# Minibinder design review for a YdhG-like domain

This site on a YdhG-like domain-containing protein from Bacteroidota poses a mixed chemical problem. Its strands expose aromatic and aliphatic side chains, while the surrounding loops mix more aromatic rings with lysine, arginine and open backbone. A binder has to cover the nonpolar surface while finding partners for the polar groups it takes out of water.

Target sequence: MKIRNLVDLFTILPEEEKIIVDVLRQIIIESLPEYCKEKISYNVPFFYGNKGICIIWPSTVPRGGIKKGVLLGFWYGHKLNDPDHFLSHGTNKQIFYKIYQTAEEIDENPIKKLLKEAIKLDSSFA

Starting binder, 84 residues: MDEERAREFLDDLSNWDDMTADEQMFYLDNLFYAYEEAKYSPPDYDSPLYFTKEELPILEKLAEYYEEERRNGGRGRLARLRRQ

Predicted starting complex, target first:
Amino acid sequence: MKIRNLVDLFTILPEEEKIIVDVLRQIIIESLPEYCKEKISYNVPFFYGNKGICIIWPSTVPRGGIKKGVLLGFWYGHKLNDPDHFLSHGTNKQIFYKIYQTAEEIDENPIKKLLKEAIKLDSSFA
Amino acid sequence: MDEERAREFLDDLSNWDDMTADEQMFYLDNLFYAYEEAKYSPPDYDSPLYFTKEELPILEKLAEYYEEERRNGGRGRLARLRRQ
């Protein structure tokens, strides 16, 4: 099935992934300034301004590199000030991430803090 | 490389055929950031946007077309990947 929009995406996701994606999307939408946009890219929600900001990758969609849950990735995570080490990176040089198995795990405060850093970085690309 | 195969790969990955030329360049800008990640993120790692060993030659050729397009202001081989 081709995933062209959020309706297509939510049609194929299991309920637990839908809930996580929905919560993450709301946190991001509330935090991003109006010039930033959302589109489906790589068959998943991608948030961008002048460049990429972050991506939400449910495990049901291929190429996310995870077997279950939902990945939140920061496109330029390696350049973000993350003193609390909220993001993981494994062997990644640039895209740093957090993986959620349940919506109850989601703490909006560190996400919002990193989004502010990502927006500051993105405005420097303008 | 078979350019039809490359176009089909992009369209399966991204809805390429539905994009404008500017959207396609923006997509490739972000893809080739992720492509550098894929060289170091084999398929069984927790990493977004990984590619198989068999897919890397396609990406390498696409990177050539992308660099040509950026240097030459849209007069490159990337146009061959559009649906007629």
């Amino acid at each position: 099935m081709k995933i062209r929009n959020l309706v297509d995406l939510f049609t194929i996701l299991p309920e637990e992934e839908k809930i996580i994606v929905d919560v993450l999307r709301q946190i991001i939408i509330e935090s991003l300034p109006e010039y930033c946009k959302e589109k489906i890219s790589y068959n998943v929600p991608f948030f961008y301004g002048n460049k990429g900001i972050c991506i939400i990758w449910p495990s049901t969609v291929p190429r996310g590199g995870i077997k279950k849950g939902v990945l939140l990735g920061f496109w330029y995570g390696h350049k973000l000030n993350d003193p609390d080490h909220f993001l993981s990176h494994g062997t990644n040089k640039q895209i740093f991430y957090k993986i959620y198995q349940t919506a109850e795990e989601i703490d909006e405060n560190p996400i919002k803090k990193l989004l502010k850093e990502a927006i500051k970085l993105d405005s420097s690309f303008a | 490389m078979d350019e039809e195969r490359a176009r089909e790969f992009l369209d399966d990955l991204s809805n390429w055929d539905d994009m404008t030329a500017d959207e396609q360049m923006f997509y490739l800008d972000n893809l080739f950031y992720a492509y550098e990640e894929a060289k170091y993120s084999p398929p069984d790692y927790d990493s977004p946007l990984y590619f198989t060993k068999e897919e890397l030659p396609i990406l390498e050729k696409l990177a050539e077309y992308y660099e040509e397009e950026r240097r030459n202001g849209g007069r490159g081989r990337l146009a061959r990947l559009r649906r007629q």

All structures and binding effects described here are computed predictions, and none has been measured.

The binder meets the target mainly through its first two helices and the long loop leading to helix 3. Each mutant is made from, and compared with, the baseline, meaning the best design up to that point. Mutated residues always belong to the binder.

Mutant 1. Leu13 to Glu, Phe26 to Trp and Asn30 to Ser alter the first two helices. Leu13 rests on target Tyr42 and Arg63, and Phe26 on target Lys39, Tyr48 and Lys51, while Asn30 hydrogen bonds to target Trp75 and the Gly52 backbone. Together the mutations are expected to hurt. No reliable bound structure emerges, so the cause is uncertain, though a charge at a packing position and a serine with too little reach are both plausible.

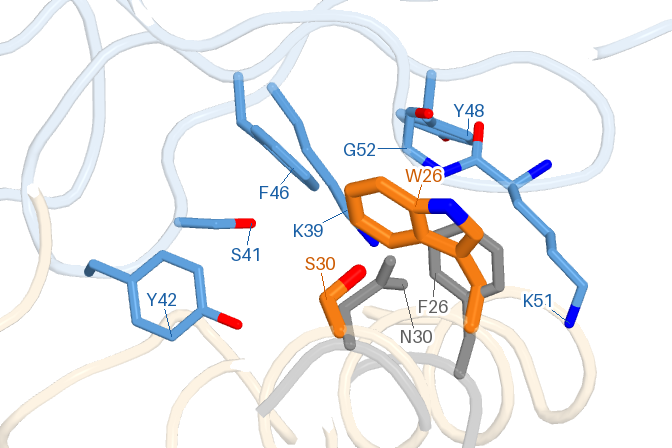
Phe26 to Trp and Asn30 to Ser, with old side chains in gray, new ones in orange, and target residues including Phe46, Tyr48 and Lys51 in blue. In every panel, a dashed line is a polar contact in that particular model; the discussion ignores those that don't recur across predictions.

Mutant 2. Tyr33 to Asp in helix 2 accompanies Ser47 to Gly and Leu49 to Phe in the long loop. Tyr33 lies against target Trp75, Tyr76 and Gln94, Ser47 hydrogen bonds to target Gly65 and Asn92, and Leu49 covers target Tyr42 and Trp57. The mutant is about level by the score, and the baseline stays. Phe49 extends to target Trp75 and Ile95, but Gly47 loses the Asn92 bond and Asp33 only grazes the tyrosine's former partners. Gains and losses may cancel.

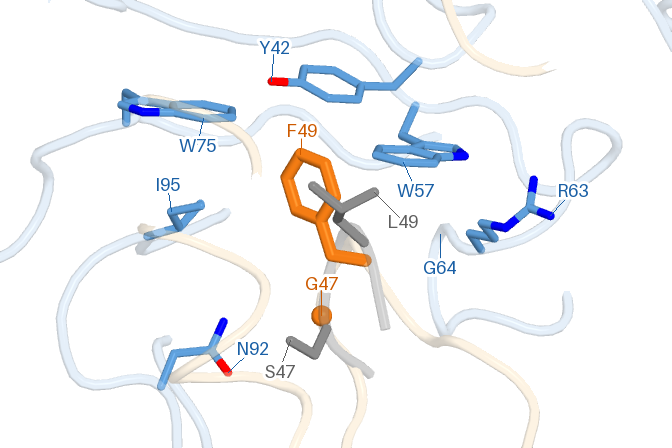
Leu49 to Phe and Ser47 to Gly, with target Tyr42, Trp57, Trp75 and Asn92.

Mutant 3. The mutations are Leu13 to Phe, Pro48 to Phe and Leu49 to Gly. Both leucines touch target Tyr42, and Pro48 sits on target Trp57, Leu71 and Ile95. This is expected to be a much weaker binder, and its placement on the target is uncertain. Removing a rigid proline while adding a flexible glycine next door may loosen the loop.

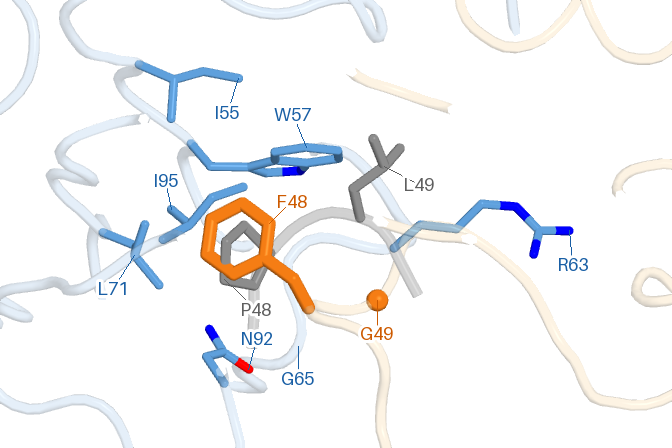
Pro48 to Phe and Leu49 to Gly, with target Trp57, Leu71 and Ile95.

Mutant 4. Asp46 to Leu, Ser47 to Ala and Phe51 to Asn all fall in the long loop. Asp46 contacts target Ile66, Tyr97 and Ile99, Ser47 bonds to target Asn92, and Phe51 leans on target Arg63. The mutant is inferior by the score and yields no dependable complex. Losing the serine hydroxyl or the ring beside Arg63 could outweigh anything leucine offers its hydrophobic neighbors.

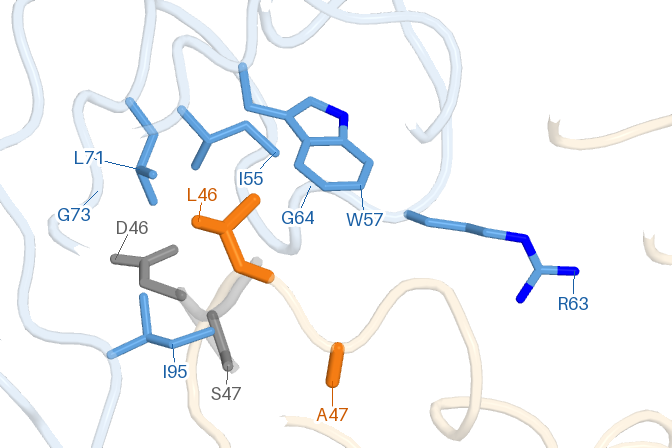
Asp46 to Leu and Ser47 to Ala, overlaid on the baseline pose with target Trp57, Leu71 and Ile95.

Mutant 5. Asn15 to Asp joins Asn30 to Tyr and Pro48 to Phe. Asn15, just after helix 1, hydrogen bonds to the target backbone at Ile3. Asn30 fits against target Phe46 and Trp75, and Pro48 against the patch around target Leu71. The set is expected to hurt badly. The binding mode is unresolved, but two large rings may crowd spaces that held compact residues.

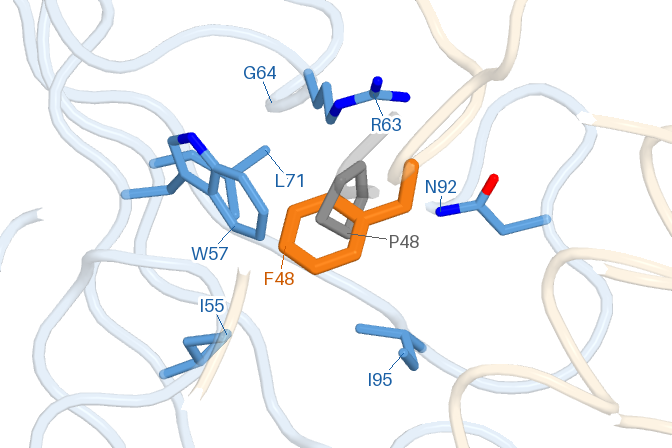
Pro48 to Phe, with target Ile55, Trp57, Leu71 and Ile95.

Mutant 6. This mutant combines Tyr33 to His, Pro48 to Ala and Glu55 to Lys. Tyr33 meets target Trp75 and Tyr76, Pro48 covers target Trp57 and Leu71, and Glu55 in helix 3 forms a salt bridge with target Arg63. The result is far inferior by the score, with no trustworthy contacts to inspect. Charge reversal beside the arginine is a likely liability, as is losing the proline's constraint on the loop.

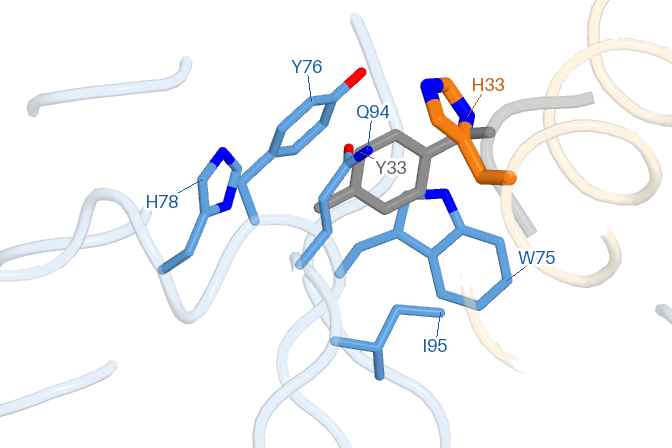
Tyr33 to His, overlaid on the baseline pose with target Trp75, Tyr76 and Gln94.

Mutant 7. Asn15 to Asp and Asn30 to Tyr now come with Glu37 to Pro. All three original residues hydrogen bond to target backbone: Asn15 at Ile3, Asn30 at Gly52, and Glu37 at Lys93, Gln94 and Ile95. A much weaker binder is expected. Its position cannot be assigned with confidence, but proline cannot reproduce the glutamate's bonds and may also distort helix 2.

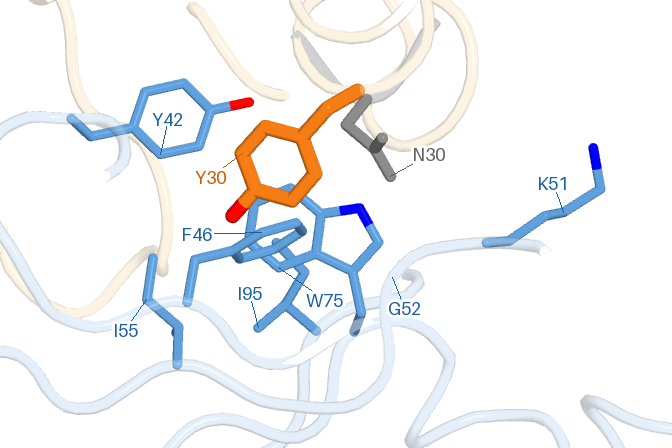
Asn30 to Tyr, overlaid on the baseline pose with target Phe46, Gly52 and Trp75.

Mutant 8. Phe51 to Glu alone replaces the loop ring that lies against target Arg63. It is expected to hurt greatly, and no reliable complex is predicted. Although glutamate could in principle pair with arginine, the result suggests that this position depends on a broad ring, either to cover Arg63 or to support the binder's loop.

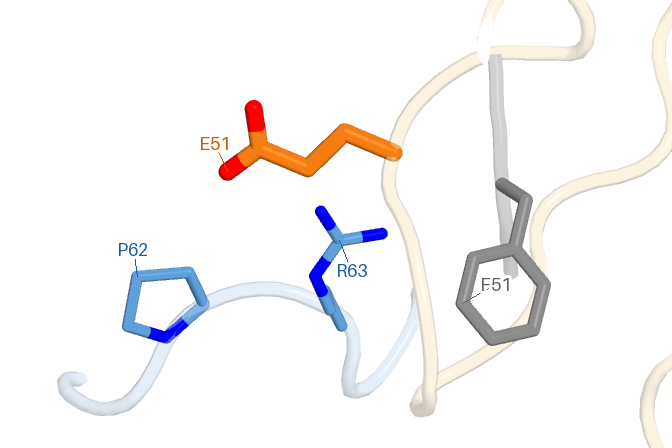
Phe51 to Glu, overlaid on the baseline pose with target Pro62 and Arg63.

Mutant 9. Tyr33 to Asp is made by itself, removing a ring that touches target Trp75, Tyr76 and Gln94 and hydrogen bonds to the Trp75 backbone. It is expected to help greatly, and the mutant becomes the baseline. Asp33 forms a salt bridge with target Lys51 and a hydrogen bond with target Tyr76, which probably suit this basic edge of the site better than bulk does. Other contacts shift too, with binder Phe26 reaching target Asn50 and binder Pro48 reaching target Tyr97. The same aspartate makes no salt bridge in mutant 2, so its benefit appears to depend on the rest of the interface.

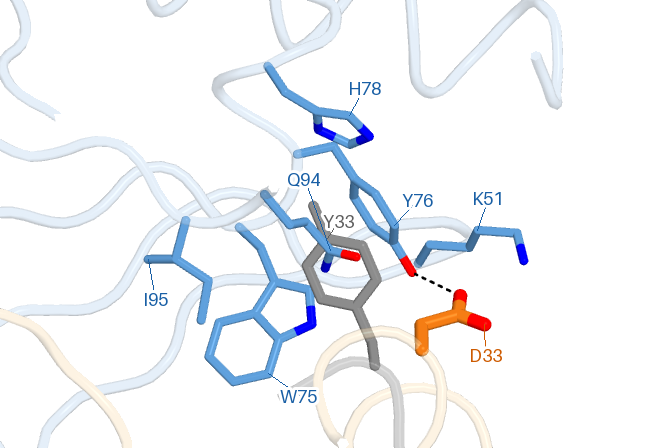
Tyr33 to Asp, with target Lys51, Trp75 and Tyr76.

Mutant 10. Asn30 to Leu, Ser47 to Tyr and Pro48 to His are added to the Asp33 baseline. There Asn30 hydrogen bonds to target Gly52 and Trp75, Ser47 bonds to target Asn92, and Pro48 nestles among target Gly64, Leu71, Ile95 and Tyr97. The mutant is far inferior by the score and lacks a well-defined binding mode. Two small hydrogen-bonding side chains are gone, and the enlarged loop may no longer fit.

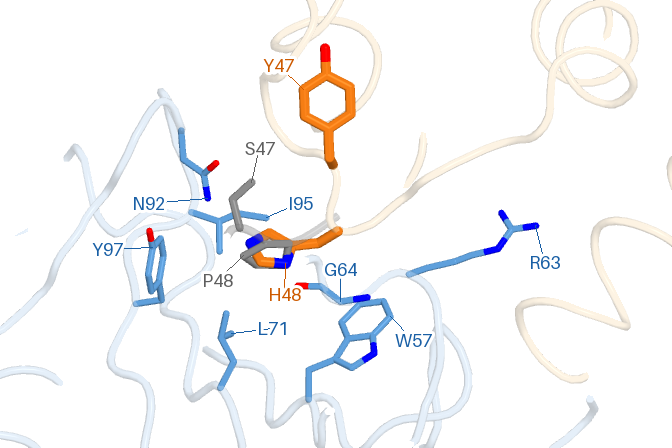
Pro48 to His and Ser47 to Tyr, with target Leu71, Asn92, Ile95 and Tyr97.

Mutant 11. Ala34 to Val comes with Tyr50 to Gln and Phe51 to Glu. Ala34 faces target Trp75, Tyr50 lies along target Arg63 and Gly65, and Phe51 also touches Arg63. This is expected to be a much weaker binder, and its contacts are uncertain. Given mutant 8, Glu51 could account for the decline, so little can be concluded about the other two mutations.

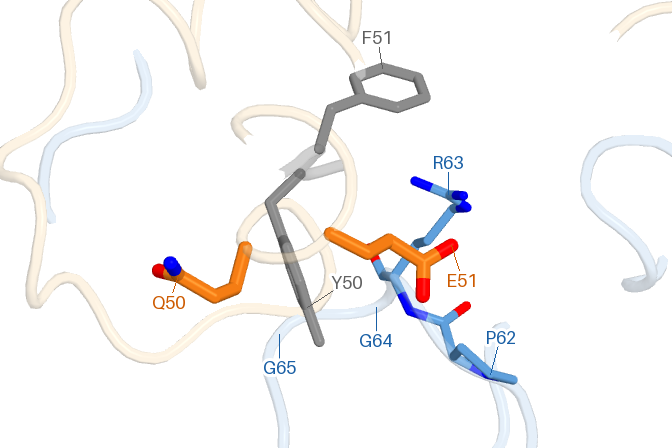
Tyr50 to Gln and Phe51 to Glu, overlaid on the baseline pose with target Arg63 and Gly65.

Mutant 12. Asp11 to Tyr changes the helix 1 residue that forms a salt bridge with target Lys2. This single mutation is expected to hurt severely. Tyr11 holds Lys2 only through a backbone hydrogen bond, binder Ser14 loses its bond to target Tyr42, and binder Asn15 moves its bond from target Ile3 to Arg4. The charge pair probably helps position this end of the binder.

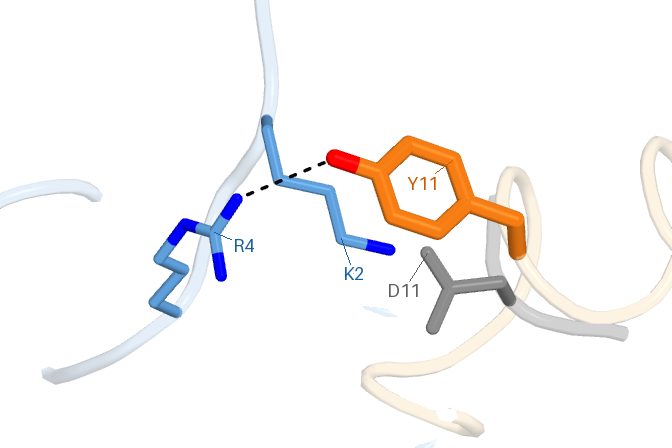
Asp11 to Tyr, with target Lys2 and Arg4.

Mutant 13. The mutations are Asn30 to Thr, Asp33 to Ala and Asp46 to Lys. Asn30 bonds to target Gly52 and Trp75, Asp33 to target Lys51 and Tyr76, and the Asp46 backbone to target Tyr97. By the score, the mutant is far inferior. Thr30 bonds to target Tyr42 instead, Ala33 makes only glancing contact, and Lys46 rests on Tyr97 without the hydrogen bond. Losing the Lys51 salt bridge probably matters, and a more positive binder may suit this basic site poorly.

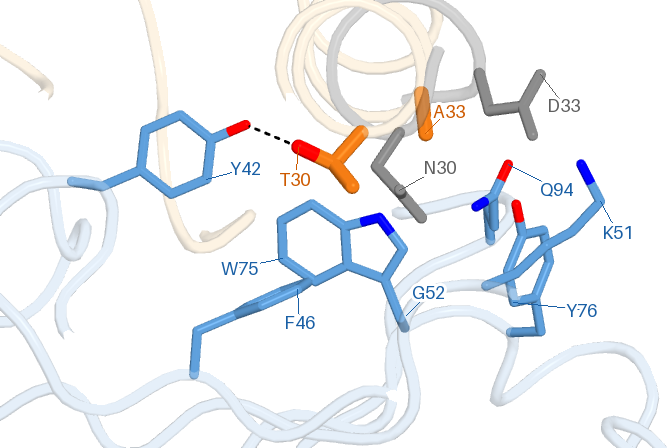
Asn30 to Thr and Asp33 to Ala, with target Tyr42, Lys51, Gly52 and Tyr76.

Mutant 14. Tyr27 to Phe in helix 2 is combined with Pro48 to Phe and Leu49 to Gly. Tyr27 touches target Tyr42, Pro48 sits by target Leu71 and Ile95, and Leu49 spans target Tyr42, Trp57 and Trp75. The combination is expected to hurt substantially. Phe48 reaches target Ile55, Trp57, Leu71, Trp75 and Ile95, while Gly49 makes only a backbone bond to target Arg63. The new ring's broad contact apparently cannot make up for the missing leucine and a more flexible loop.

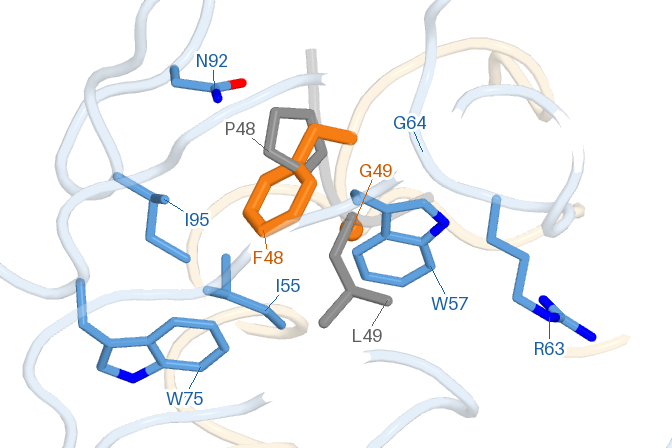
Pro48 to Phe and Leu49 to Gly, with target Ile55, Trp57, Trp75 and Ile95.

Mutant 15. Phe51 to Leu keeps the side chain beside target Arg63 hydrophobic but removes its ring. The mutant is expected to be a much weaker binder. Leu51 scarcely reaches the arginine, and a new salt bridge from binder Asp12 to Arg63 does not compensate. Together with mutant 8, this suggests a need for an aromatic face, perhaps for a cation–π interaction with the arginine's flat, charged tip.

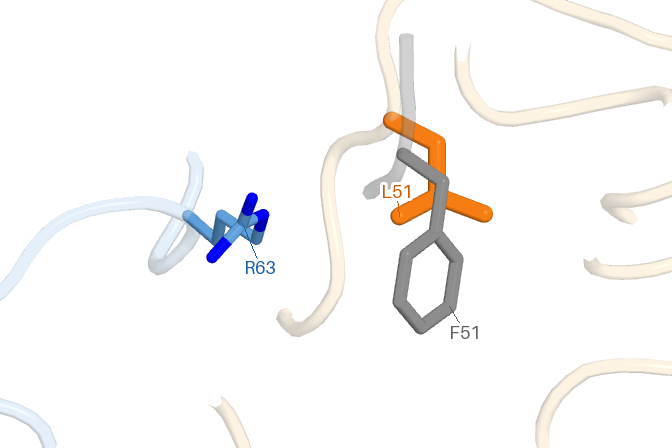
Phe51 to Leu, with target Arg63.

Mutant 17 and its neighbors aside, each comparison still uses the Asp33 baseline.

Mutant 16. Pro48 to Lys, Leu49 to Pro and Phe51 to Val rework the long loop. Pro48 contacts target Leu71 and Ile95, Leu49 the aromatic cluster around target Trp57, and Phe51 target Arg63. The mutant is far inferior by the score and cannot be placed reliably. A charge on hydrophobic surface, an altered backbone and the missing ring could each contribute.

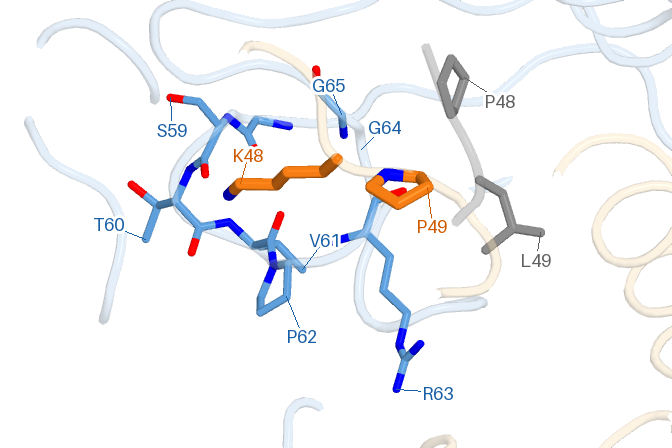
Pro48 to Lys and Leu49 to Pro, overlaid on the baseline pose with target Pro58 through Gly65.

Mutant 17. Tyr27 to Phe is joined by Glu37 to Asp and Tyr50 to Gln. In the baseline, Tyr27 touches target Tyr42, Glu37 touches only target Gln94, and Tyr50 lies on target Arg63 and Gly65. The mutant is superior by the score, and all three mutations are kept. Asp37 hydrogen bonds to the backbone of target Lys93, Gln94 and Ile95, as Glu37 does in the starting design. Phe27 preserves the Tyr42 contact, and Gln50 retains both the packing and a backbone pairing with Arg63. The shorter acid may fit the target loop better once Asp33 is present, although no mutant isolates its effect.

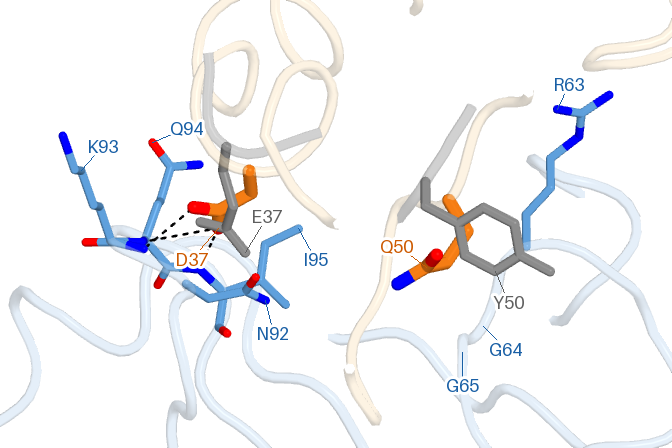
Glu37 to Asp and Tyr50 to Gln, with target Arg63, Gly65 and Asn92 through Ile95.

The best design overall is mutant 17, which carries Tyr27 to Phe, Tyr33 to Asp, Glu37 to Asp and Tyr50 to Gln. Its interface is confidently modelled, and it is expected to be a much stronger binder than the start.

Final sequence: MDEERAREFLDDLSNWDDMTADEQMFFLDNLFDAYEDAKYSPPDYDSPLQFTKEELPILEKLAEYYEEERRNGGRGRLARLRRQ

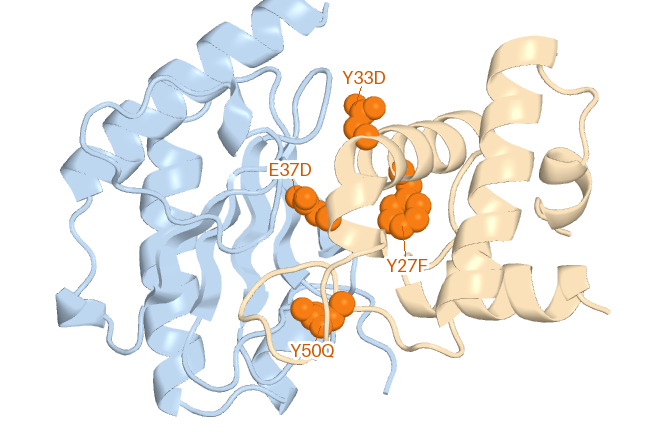
The whole final complex, with the target in pale blue, the binder in pale orange and side chains that differ from the start as orange spheres.

The predictions favor a hydrophobic center bordered by well-placed acids. Single mutations give the clearest evidence: binder Asp33 suits target Lys51 and Tyr76, binder Asp11 pairs with target Lys2, and binder Phe51 supplies a ring against target Arg63 that neither leucine nor glutamate replaces.

Evidence for the other positions comes from combined mutations and is less certain. The models favor binder Pro48 and Leu49 over the surface formed by target Tyr42, Trp57, Leu71, Trp75 and Ile95. They also favor short polar side chains facing exposed target backbone, with binder Asn30 at target Gly52 and binder Asp37 at target Lys93 through Ile95. Binder position 27 can do without its hydroxyl, and position 50 without its ring. The changes to avoid, on these predictions, are removing the acids that meet the target's lysines, giving up the aromatic ring at binder position 51, and replacing binder Asn30 or Pro48, even when a larger residue appears to cover more of the target.